# Tuning a helical minibinder against CymR

How do you hold on to a surface where greasy rings sit right beside charged side chains? That was the problem posed by this site on CymR, a bacterial helix-turn-helix transcriptional regulator. A binder had to cover proline and tyrosine rings while accommodating the polar groups around them. All binding effects and structures described here were predicted by computer, not measured in a lab.

Target sequence: MKLSTKGRYGLRAMIELAQSTEEGPITIHSIASRQDIPERYLEQLMAPLRRAGLVKSVRGFQGGYILVKNAEDITAGDIIRALEGPIAPVECVSEVSPEACERSEHCVTRDLWIKMRDSIAEVLDAYSLADLAGKTPRTAAREAFRYKL

Starting binder, 73 residues: GPEAEALASLSPEDFREFIDALVDSYRELERGGDLEEILDARLSRFGMEPDTYMDIFMAMSKELAERIRRENQ

Co-folded model of the target and the binder:
């Protein structure tokens, strides 16, 4: 996995939705204007987020986008996987296709990449969208993270 | 940062061509093209990493949109 600008801008768009959902559906225009992102690009970010079940569109005059679940039930990992695909520091240790590499079971560095994959996933899955939007961090995840640091 | 350093490394001619390519990329995006494909096709020749020219495009997107509006008048 390589964290691209797609992941960064998509995460910012989701944070904007979480911070603004108090007011109902948010138009693509409003999100794009607040984040200084071209609307067409924001639409391209929303498509995979919608396919992953993280957002949905609401039609009509007061339509726009809303979160499908509460922000505290969406992790940063959910968002990154929707935008970037499975977490995989190298392809042979992908969360969904760990045996794509013919040498995966005999690769002397595989254990290193598995530990990296699991560490990245642990961090991403420890933070909810609510945490990122400035709400109270998830207590159990923060305690576990603190002990490992 | 990396964006400023990449831009500073371009010759004056390459800089002008790069700006023209950014404008053309924005026009193509408005017509519904895939942004990553558009930028890779138009900007990869300038020796920058994809994340670098994506970040430049995003940082300049408001100015690009305004320039295009003026050119359409």
């Amino acid at each position: 996995m390589k964290l691209s600008t797609k992941g960064r801008y998509g995460l910012r768009a989701m944070i904007e939705l979480a911070q603004s959902t108090e007011e109902g559906p948010i138009t693509i225009h409003s999100i794009a204007s607040r984040q200084d992102i071209p609307e067409r690009y924001l639409e391209q970010l929303m498509a995979p987020l919608r396919r992953a079940g993280l957002v949905k569109s609401v039609r009509g005059f007061q339509g726009g986008y809303i979160l499908v679940k509460n922000a505290e039930d969406i992790t940063a990992g959910d968002i990154i996987r929707a935008l970037e695909g499975p977490i995989a520091p190298v392809e042979c240790v992908s969360e969904v296709s760990p045996e794509a590499c013919e040498r995966s079971e005999h690769c002397v560095t595989r254990d290193l990449w598995i530990k990296m994959r699991d560490s990245i996933a642990e961090v991403l899955d420890a933070y909810s969208l609510a945490d990122l939007a400035g709400k109270t961090p998830r207590t159990a995840a923060r305690e576990a993270f603190r002990y490992k640091l | 940062g990396p964006e400023a350093e990449a831009l500073a490394s371009l010759s004056p001619e390459d800089f002008r061509e790069f700006i023209d390519a950014l404008v053309d990329s924005y026009r193509e995006l408005e017509r519904g093209g895939d942004l990553e494909e558009i930028l890779d096709a138009r900007l990869s020749r300038f020796g920058m990493e994809p994340d670098t020219y994506m970040d430049i495009f995003m940082a300049m997107s408001k100015e690009l949109a305004e320039r295009i509006r003026r050119e359409n008048q």

At the start, binder Y26, L29, M58 and S61 surrounded target P38, while binder L35 and M58 lay against target Y41. The backbone of binder G33 and L35 hydrogen-bonded to target Q44. On helix 4, binder D51 and M54 met target T5, and binder D55 formed a salt bridge with target R8.

Every mutation below was made in the binder. Each round was built on and compared with the best design so far, which I call the reference.

## Round 1: I68V

I68V was predicted to leave binding about the same. Neither isoleucine nor valine made lasting contact with CymR from this spot on helix 4, so removing one methyl group probably mattered little. The starting design remained the reference.

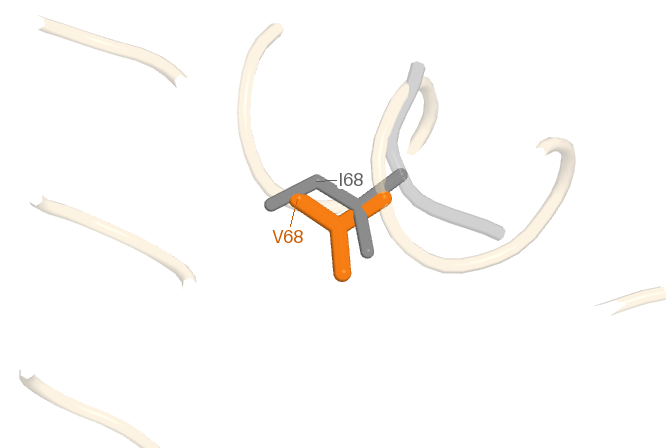
The I68V site, with the old side chain gray and the new one orange; target residues are blue in these close-ups, but none is near enough to appear here. Throughout, dashed lines are the polar contacts of just the one model drawn; the text follows the consensus of the predictions, so the two can differ.

## Round 2: L29E and E30L

With L29E and E30L, the binder was predicted to bind far worse. On helix 2, L29 had rested against target P38 and R40, while E30 only grazed R40. The variant had no reliable binding pose and was dropped. Putting a carboxylate against a proline ring was a plausible cost, though the two mutations could not be separated.

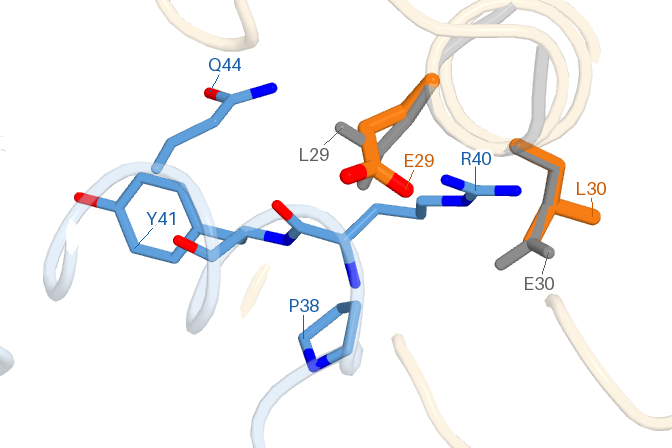
L29E and E30L beside target P38, R40, Y41 and Q44.

## Round 3: D51L and S61P

D51L plus S61P was predicted to impair binding severely. D51 had touched target T5 and S61 had touched target P38, but the variant could not be placed with confidence. Proline lacks the backbone NH needed within a helix, so it may have distorted helix 4, and leucine removed a polar group beside T5. Neither was kept.

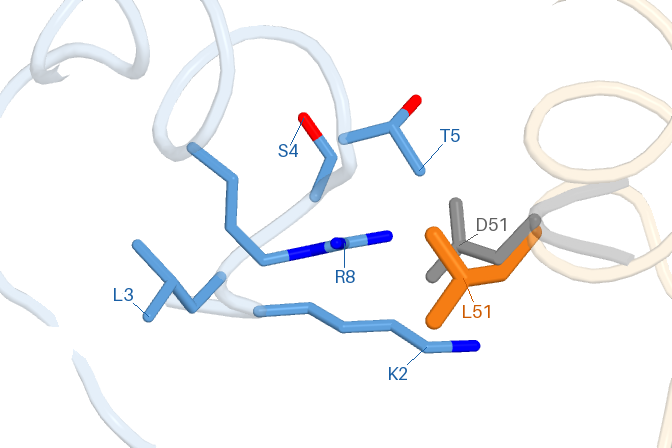
D51L near target S4, T5 and R8.

## Round 4: L29R and D51P

The L29R and D51P variant was predicted to bind much worse. No dependable pose emerged, leaving the old contacts with target P38, R40 and T5 in doubt. Arginine would have brought positive charge next to target R40, while proline would have constrained the start of helix 4. Either could have hurt, and the reference stood.

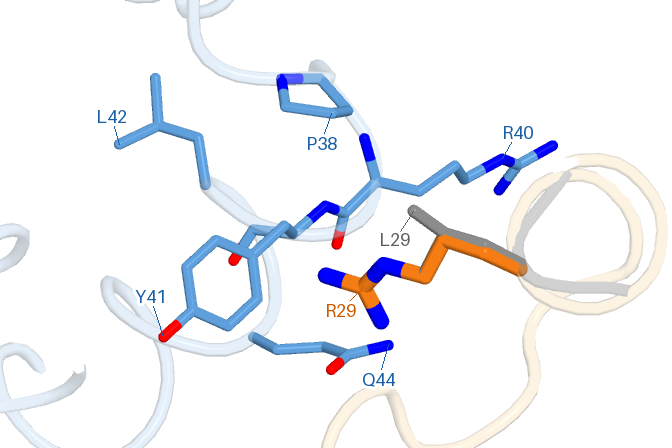
L29R alongside target P38, R40 and Y41.

## Round 5: D34P

D34P was predicted to improve binding. Both the old and new residues only brushed target Q44, but nearby binder E36 gained a hydrogen bond and packing with target Y41. Position 34 lay in the loop before helix 3, where proline's rigidity may have helped position the following residues. This variant became the reference.

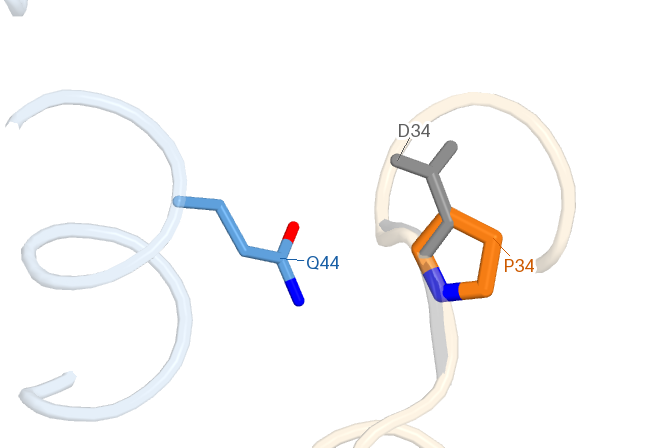
D34P next to target Q44.

## Round 6: E30M and M58K

Combining E30M with M58K was predicted to make binding far worse. In the reference, the E30 backbone hydrogen-bonded to target R40, and M58 nestled among target Y9, I37, P38 and Y41. The variant lacked a credible pose and was discarded. Burying lysine's charge among those largely nonpolar side chains seemed the likelier problem, though E30M may have contributed.

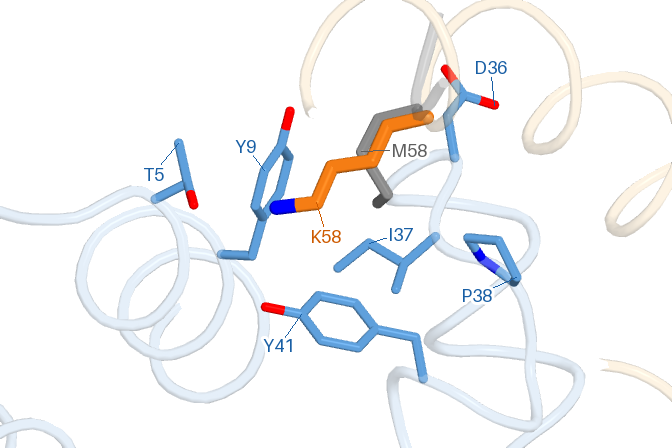
M58K among target Y9, I37, P38 and Y41.

## Round 7: M48I and M60N

M48I with M60N was predicted to bind better, and both were carried forward. Loop position 48 had no persistent target contact before or after. On helix 4, M60 had none either, whereas N60 lightly touched target Y147 and L149. Binder I19 also began packing against L149. Engaging the target's C-terminal end may have helped, but neither mutation could be credited alone.

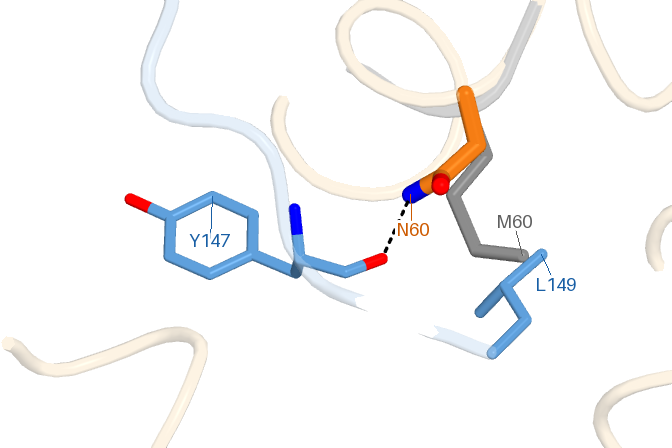
M60N near target Y147 and L149.

## Round 8: Y53V and M54L

Y53V and M54L together were predicted to improve binding, giving a new reference. Position 53 stayed out of steady contact. M54 had packed against target T5, and L54 reached both T5 and K6. Binder D51 gained packing with target S4 and backbone-mediated hydrogen bonds with T5, while binder E36 lost its packing on target Y41 and binder D55 its hydrogen bond to target Y9.

The branched leucine may have seated this end of helix 4 more snugly, although Y53V could have acted indirectly.

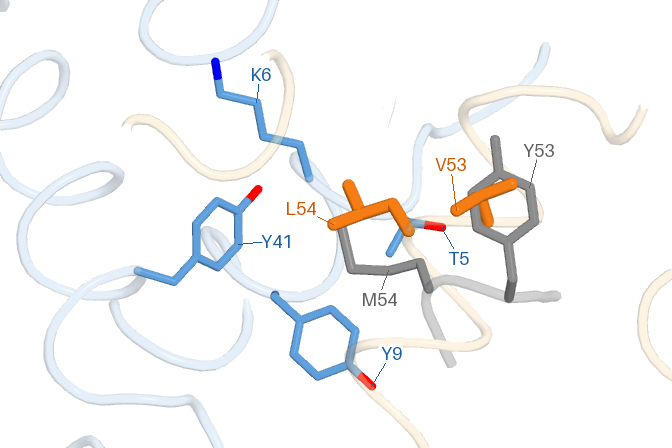
M54L and Y53V with target T5, K6, Y9 and Y41.

## Round 9: L29F and L35E

L29F paired with L35E was predicted to bind far worse and was set aside. Both leucines had lain against target Y41, with L29 also covering target P38 and R40. The variant's pose was too uncertain to interpret. Phenylalanine added bulk and glutamate put charge against an aromatic ring, so either might have spoiled the fit.

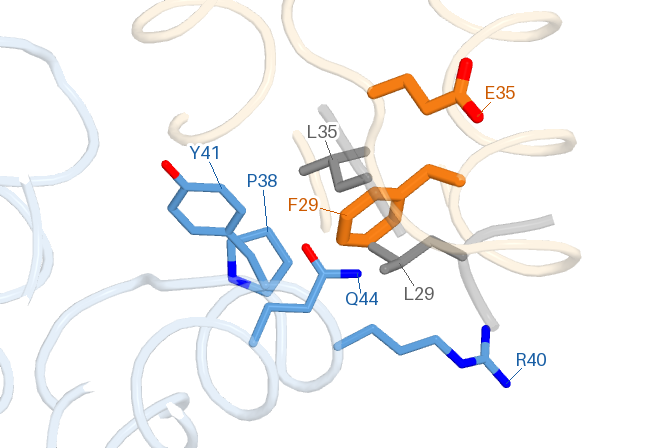
L29F and L35E around target P38, R40, Y41 and Q44.

## Round 10: L35A

On its own, L35A was predicted to impair binding greatly. L35, on helix 3, had packed against target Y41 and hydrogen-bonded to target Q44 through its backbone. Alanine could in principle make the same backbone bond, yet no trustworthy pose remained. That suggested the leucine side chain itself was needed, to cover Y41 or to support the binder's fold. L35 stayed.

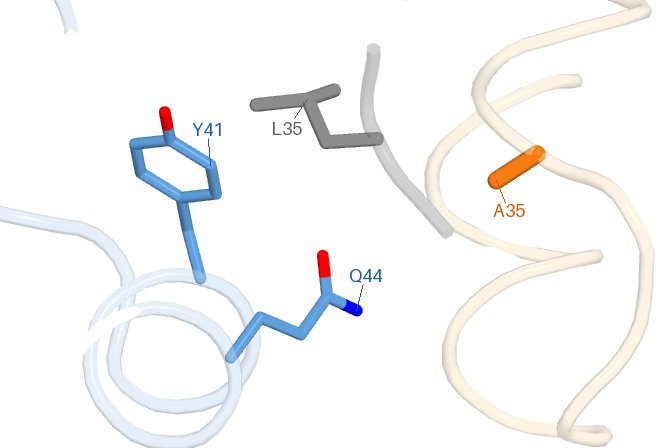
L35A facing target Y41 and Q44.

## Round 11: L29Q and E49D

For L29Q with E49D, the prediction was much worse binding. Where L29 had packed against target P38, R40 and Y41, glutamine made only glancing contact with them. Loop position 49 had no steady contact in either form. The poorer packing of a polar amide was the most direct explanation, and the pair was rejected.

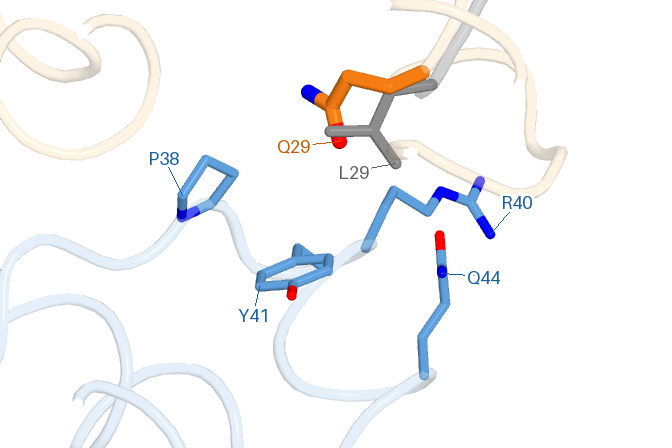
L29Q beside target P38, R40 and Y41.

## Round 12: D51E and M58R

D51E and M58R were predicted to impair binding sharply, so the reference held. D51 had been closely hydrogen-bonded to target T5, and M58 had filled the space by target Y9, I37, P38 and Y41. No convincing pose was found. Glutamate's extra carbon could have upset the hydrogen-bond geometry, while arginine, like lysine earlier, brought charge to a greasy spot.

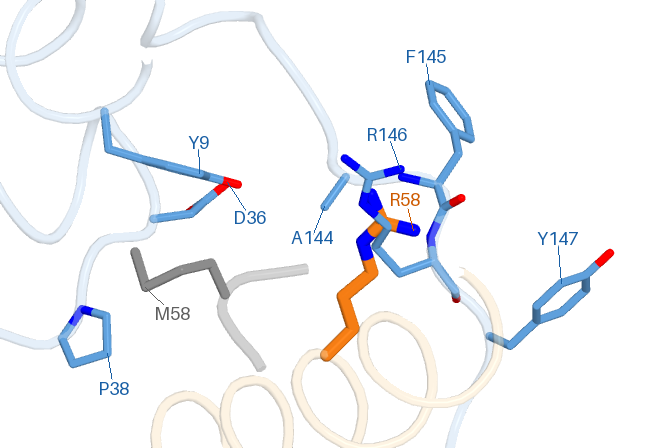
M58R near target Y9, D36, P38 and R146.

## Round 13: L29F and E36D

The binder carrying L29F and E36D was predicted to bind far worse. F29 still packed against target P38, R40 and Y41. The shorter aspartate at binder position 36 kept the salt bridge to target K6 but lost the hydrogen bond to Y41.

Binder Y26 and S61 also lost contact with target P38, and binder D51 lost a hydrogen bond to target T5. New contacts from binder L54 to Y41 and binder D55 to T5 apparently did not compensate. The larger ring may have nudged the interface out of place, or the shorter acid may have been responsible. Neither was retained.

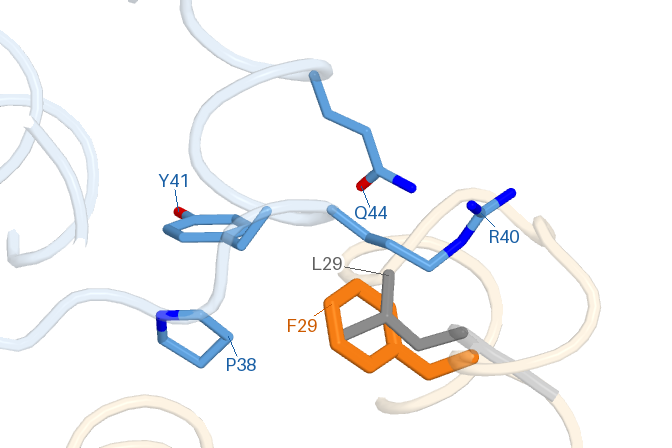
L29F against target P38, R40 and Y41.

## Round 14: E36Y and L64I

E36Y plus L64I was predicted to bind much worse and was not adopted. Tyrosine hydrogen-bonded to target T5, but gave up glutamate's links to target K6 and Y41. Binder D51 also lost its packing on target S4 and its backbone-mediated bonds with T5. Since I64 touched target L149 just as L64 had, the disrupted polar network looked the likelier cause.

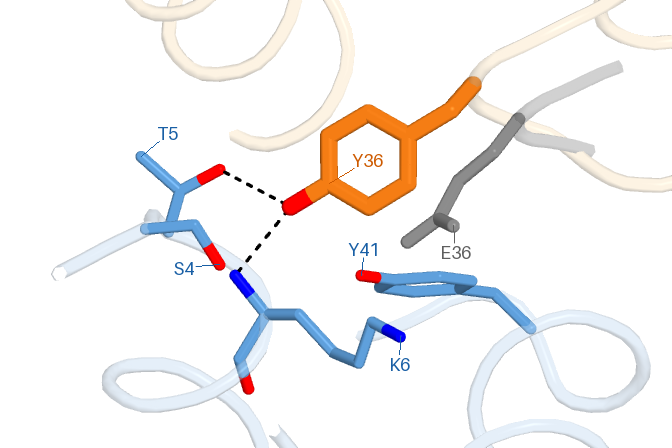
E36Y near target S4, T5, K6 and Y41.

## Round 15: L35Y and L54V

A large drop in binding was predicted for L35Y with L54V. L35 had covered target Y41, and L54 had contacted target T5 and K6, but the variant had no well-defined pose. Tyrosine may have been too bulky, while valine has less reach than leucine and suits helices less well. Both leucines were kept.

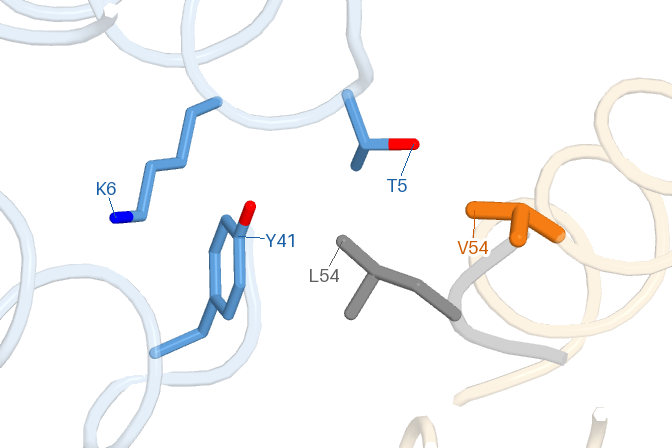
L54V beside target T5, K6 and Y41.

## Round 16: E30Q

E30Q was predicted to bind worse. E30 had only skimmed target R40 in this reference, whereas Q30 formed a backbone hydrogen bond with it. Binder E36 regained packing on target Y41, and binder K62 lost packing on target D36. These contacts did not clearly explain the result, though losing a negative charge near R40 might have mattered. E30 was retained.

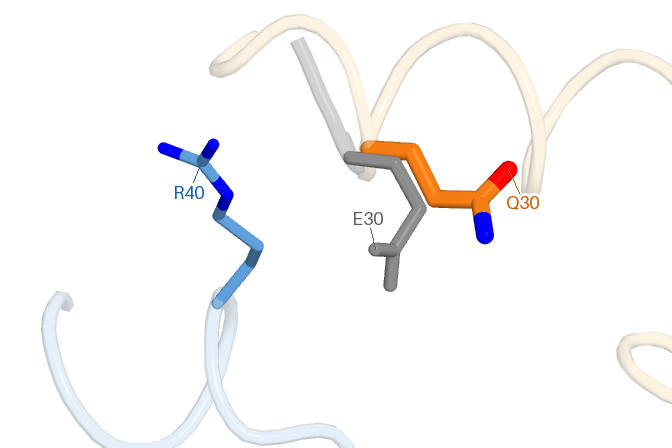
E30Q next to target R40.

## Round 17: E36L and E49T

E36L and E49T were predicted to impair binding heavily, and the reference was unchanged. The variant could not be positioned reliably. Leucine could supply neither E36's salt bridge to target K6 nor its hydrogen bond to target Y41. E49 had made no lasting target contact, which pointed toward position 36 without excluding an effect on the loop.

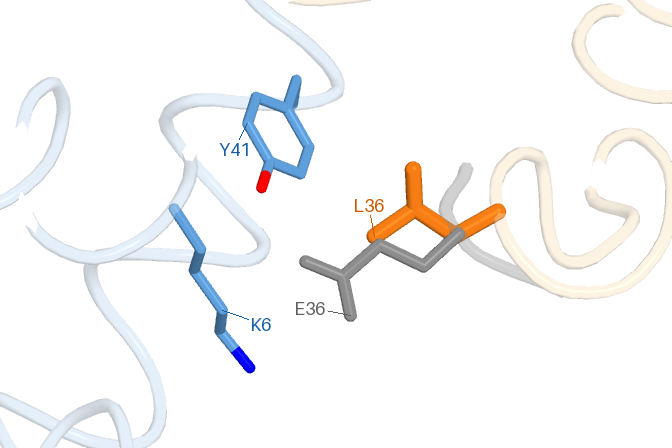
E36L facing target K6 and Y41.

## Round 18: S61N and L64Y

With S61N and L64Y, binding was predicted to be far worse, and both were discarded. S61 had sat against target P38 and L64 against target L149. Both replacements were larger, so crowding of this face of helix 4 was plausible, but there was no secure pose in which to check.

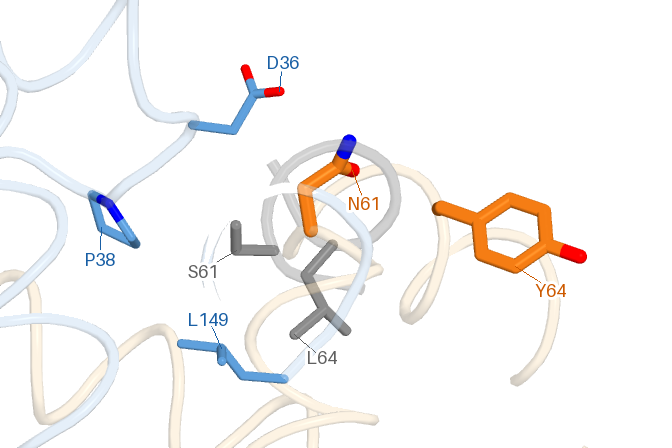
S61N and L64Y near target D36, P38 and L149.

## The resulting design

The best design was the one from round 8, carrying D34P, M48I, Y53V, M54L and M60N. It was predicted to bind far better than the starting binder, with a confidently modelled interface.

Final sequence: GPEAEALASLSPEDFREFIDALVDSYRELERGGPLEEILDARLSRFGIEPDTVLDIFMANSKELAERIRRENQ

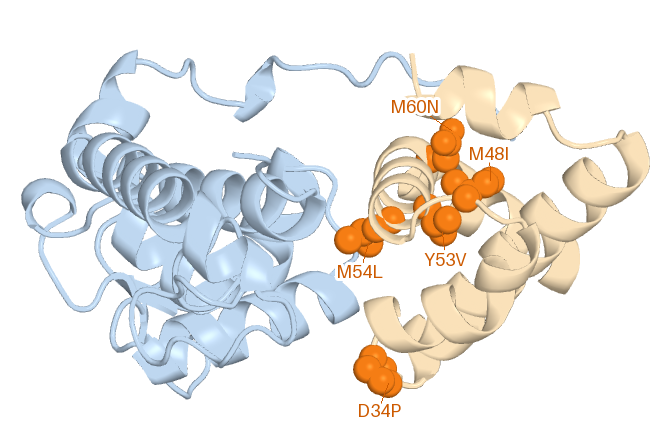
The whole final complex, with the target pale blue, the binder pale orange and side chains that differ from the start shown as orange spheres.

## What CymR wants from a binder

The predictions favored uncharged, medium-sized side chains over target Y9, I37, P38 and Y41, supplied by binder L29, L35 and M58. Binder Y26 and the small S61 completed the cover around P38. The evidence for L35 was the most direct, since positions 29 and 58 were only changed in pairs.

Around that core, the models favored well-placed acids: binder E36 reaching target K6 and Y41, D51 bonding to target T5, D55 pairing with target R8, and E30 near target R40. Binder L54 packed against T5 and K6, and proline suited loop position 34, between the backbone groups that held target Q44. At the edge, binder K62 paired with target D36, while binder N60, E63 and L64 met target L149.

The changes to avoid, on these predictions, were shrinking L35 to alanine and neutralizing E30 to glutamine. With less certainty, because the mutations came in pairs, they also argued against polar or bulky replacements in the core, shortening or removing the acid at position 36, and putting proline into helix 4.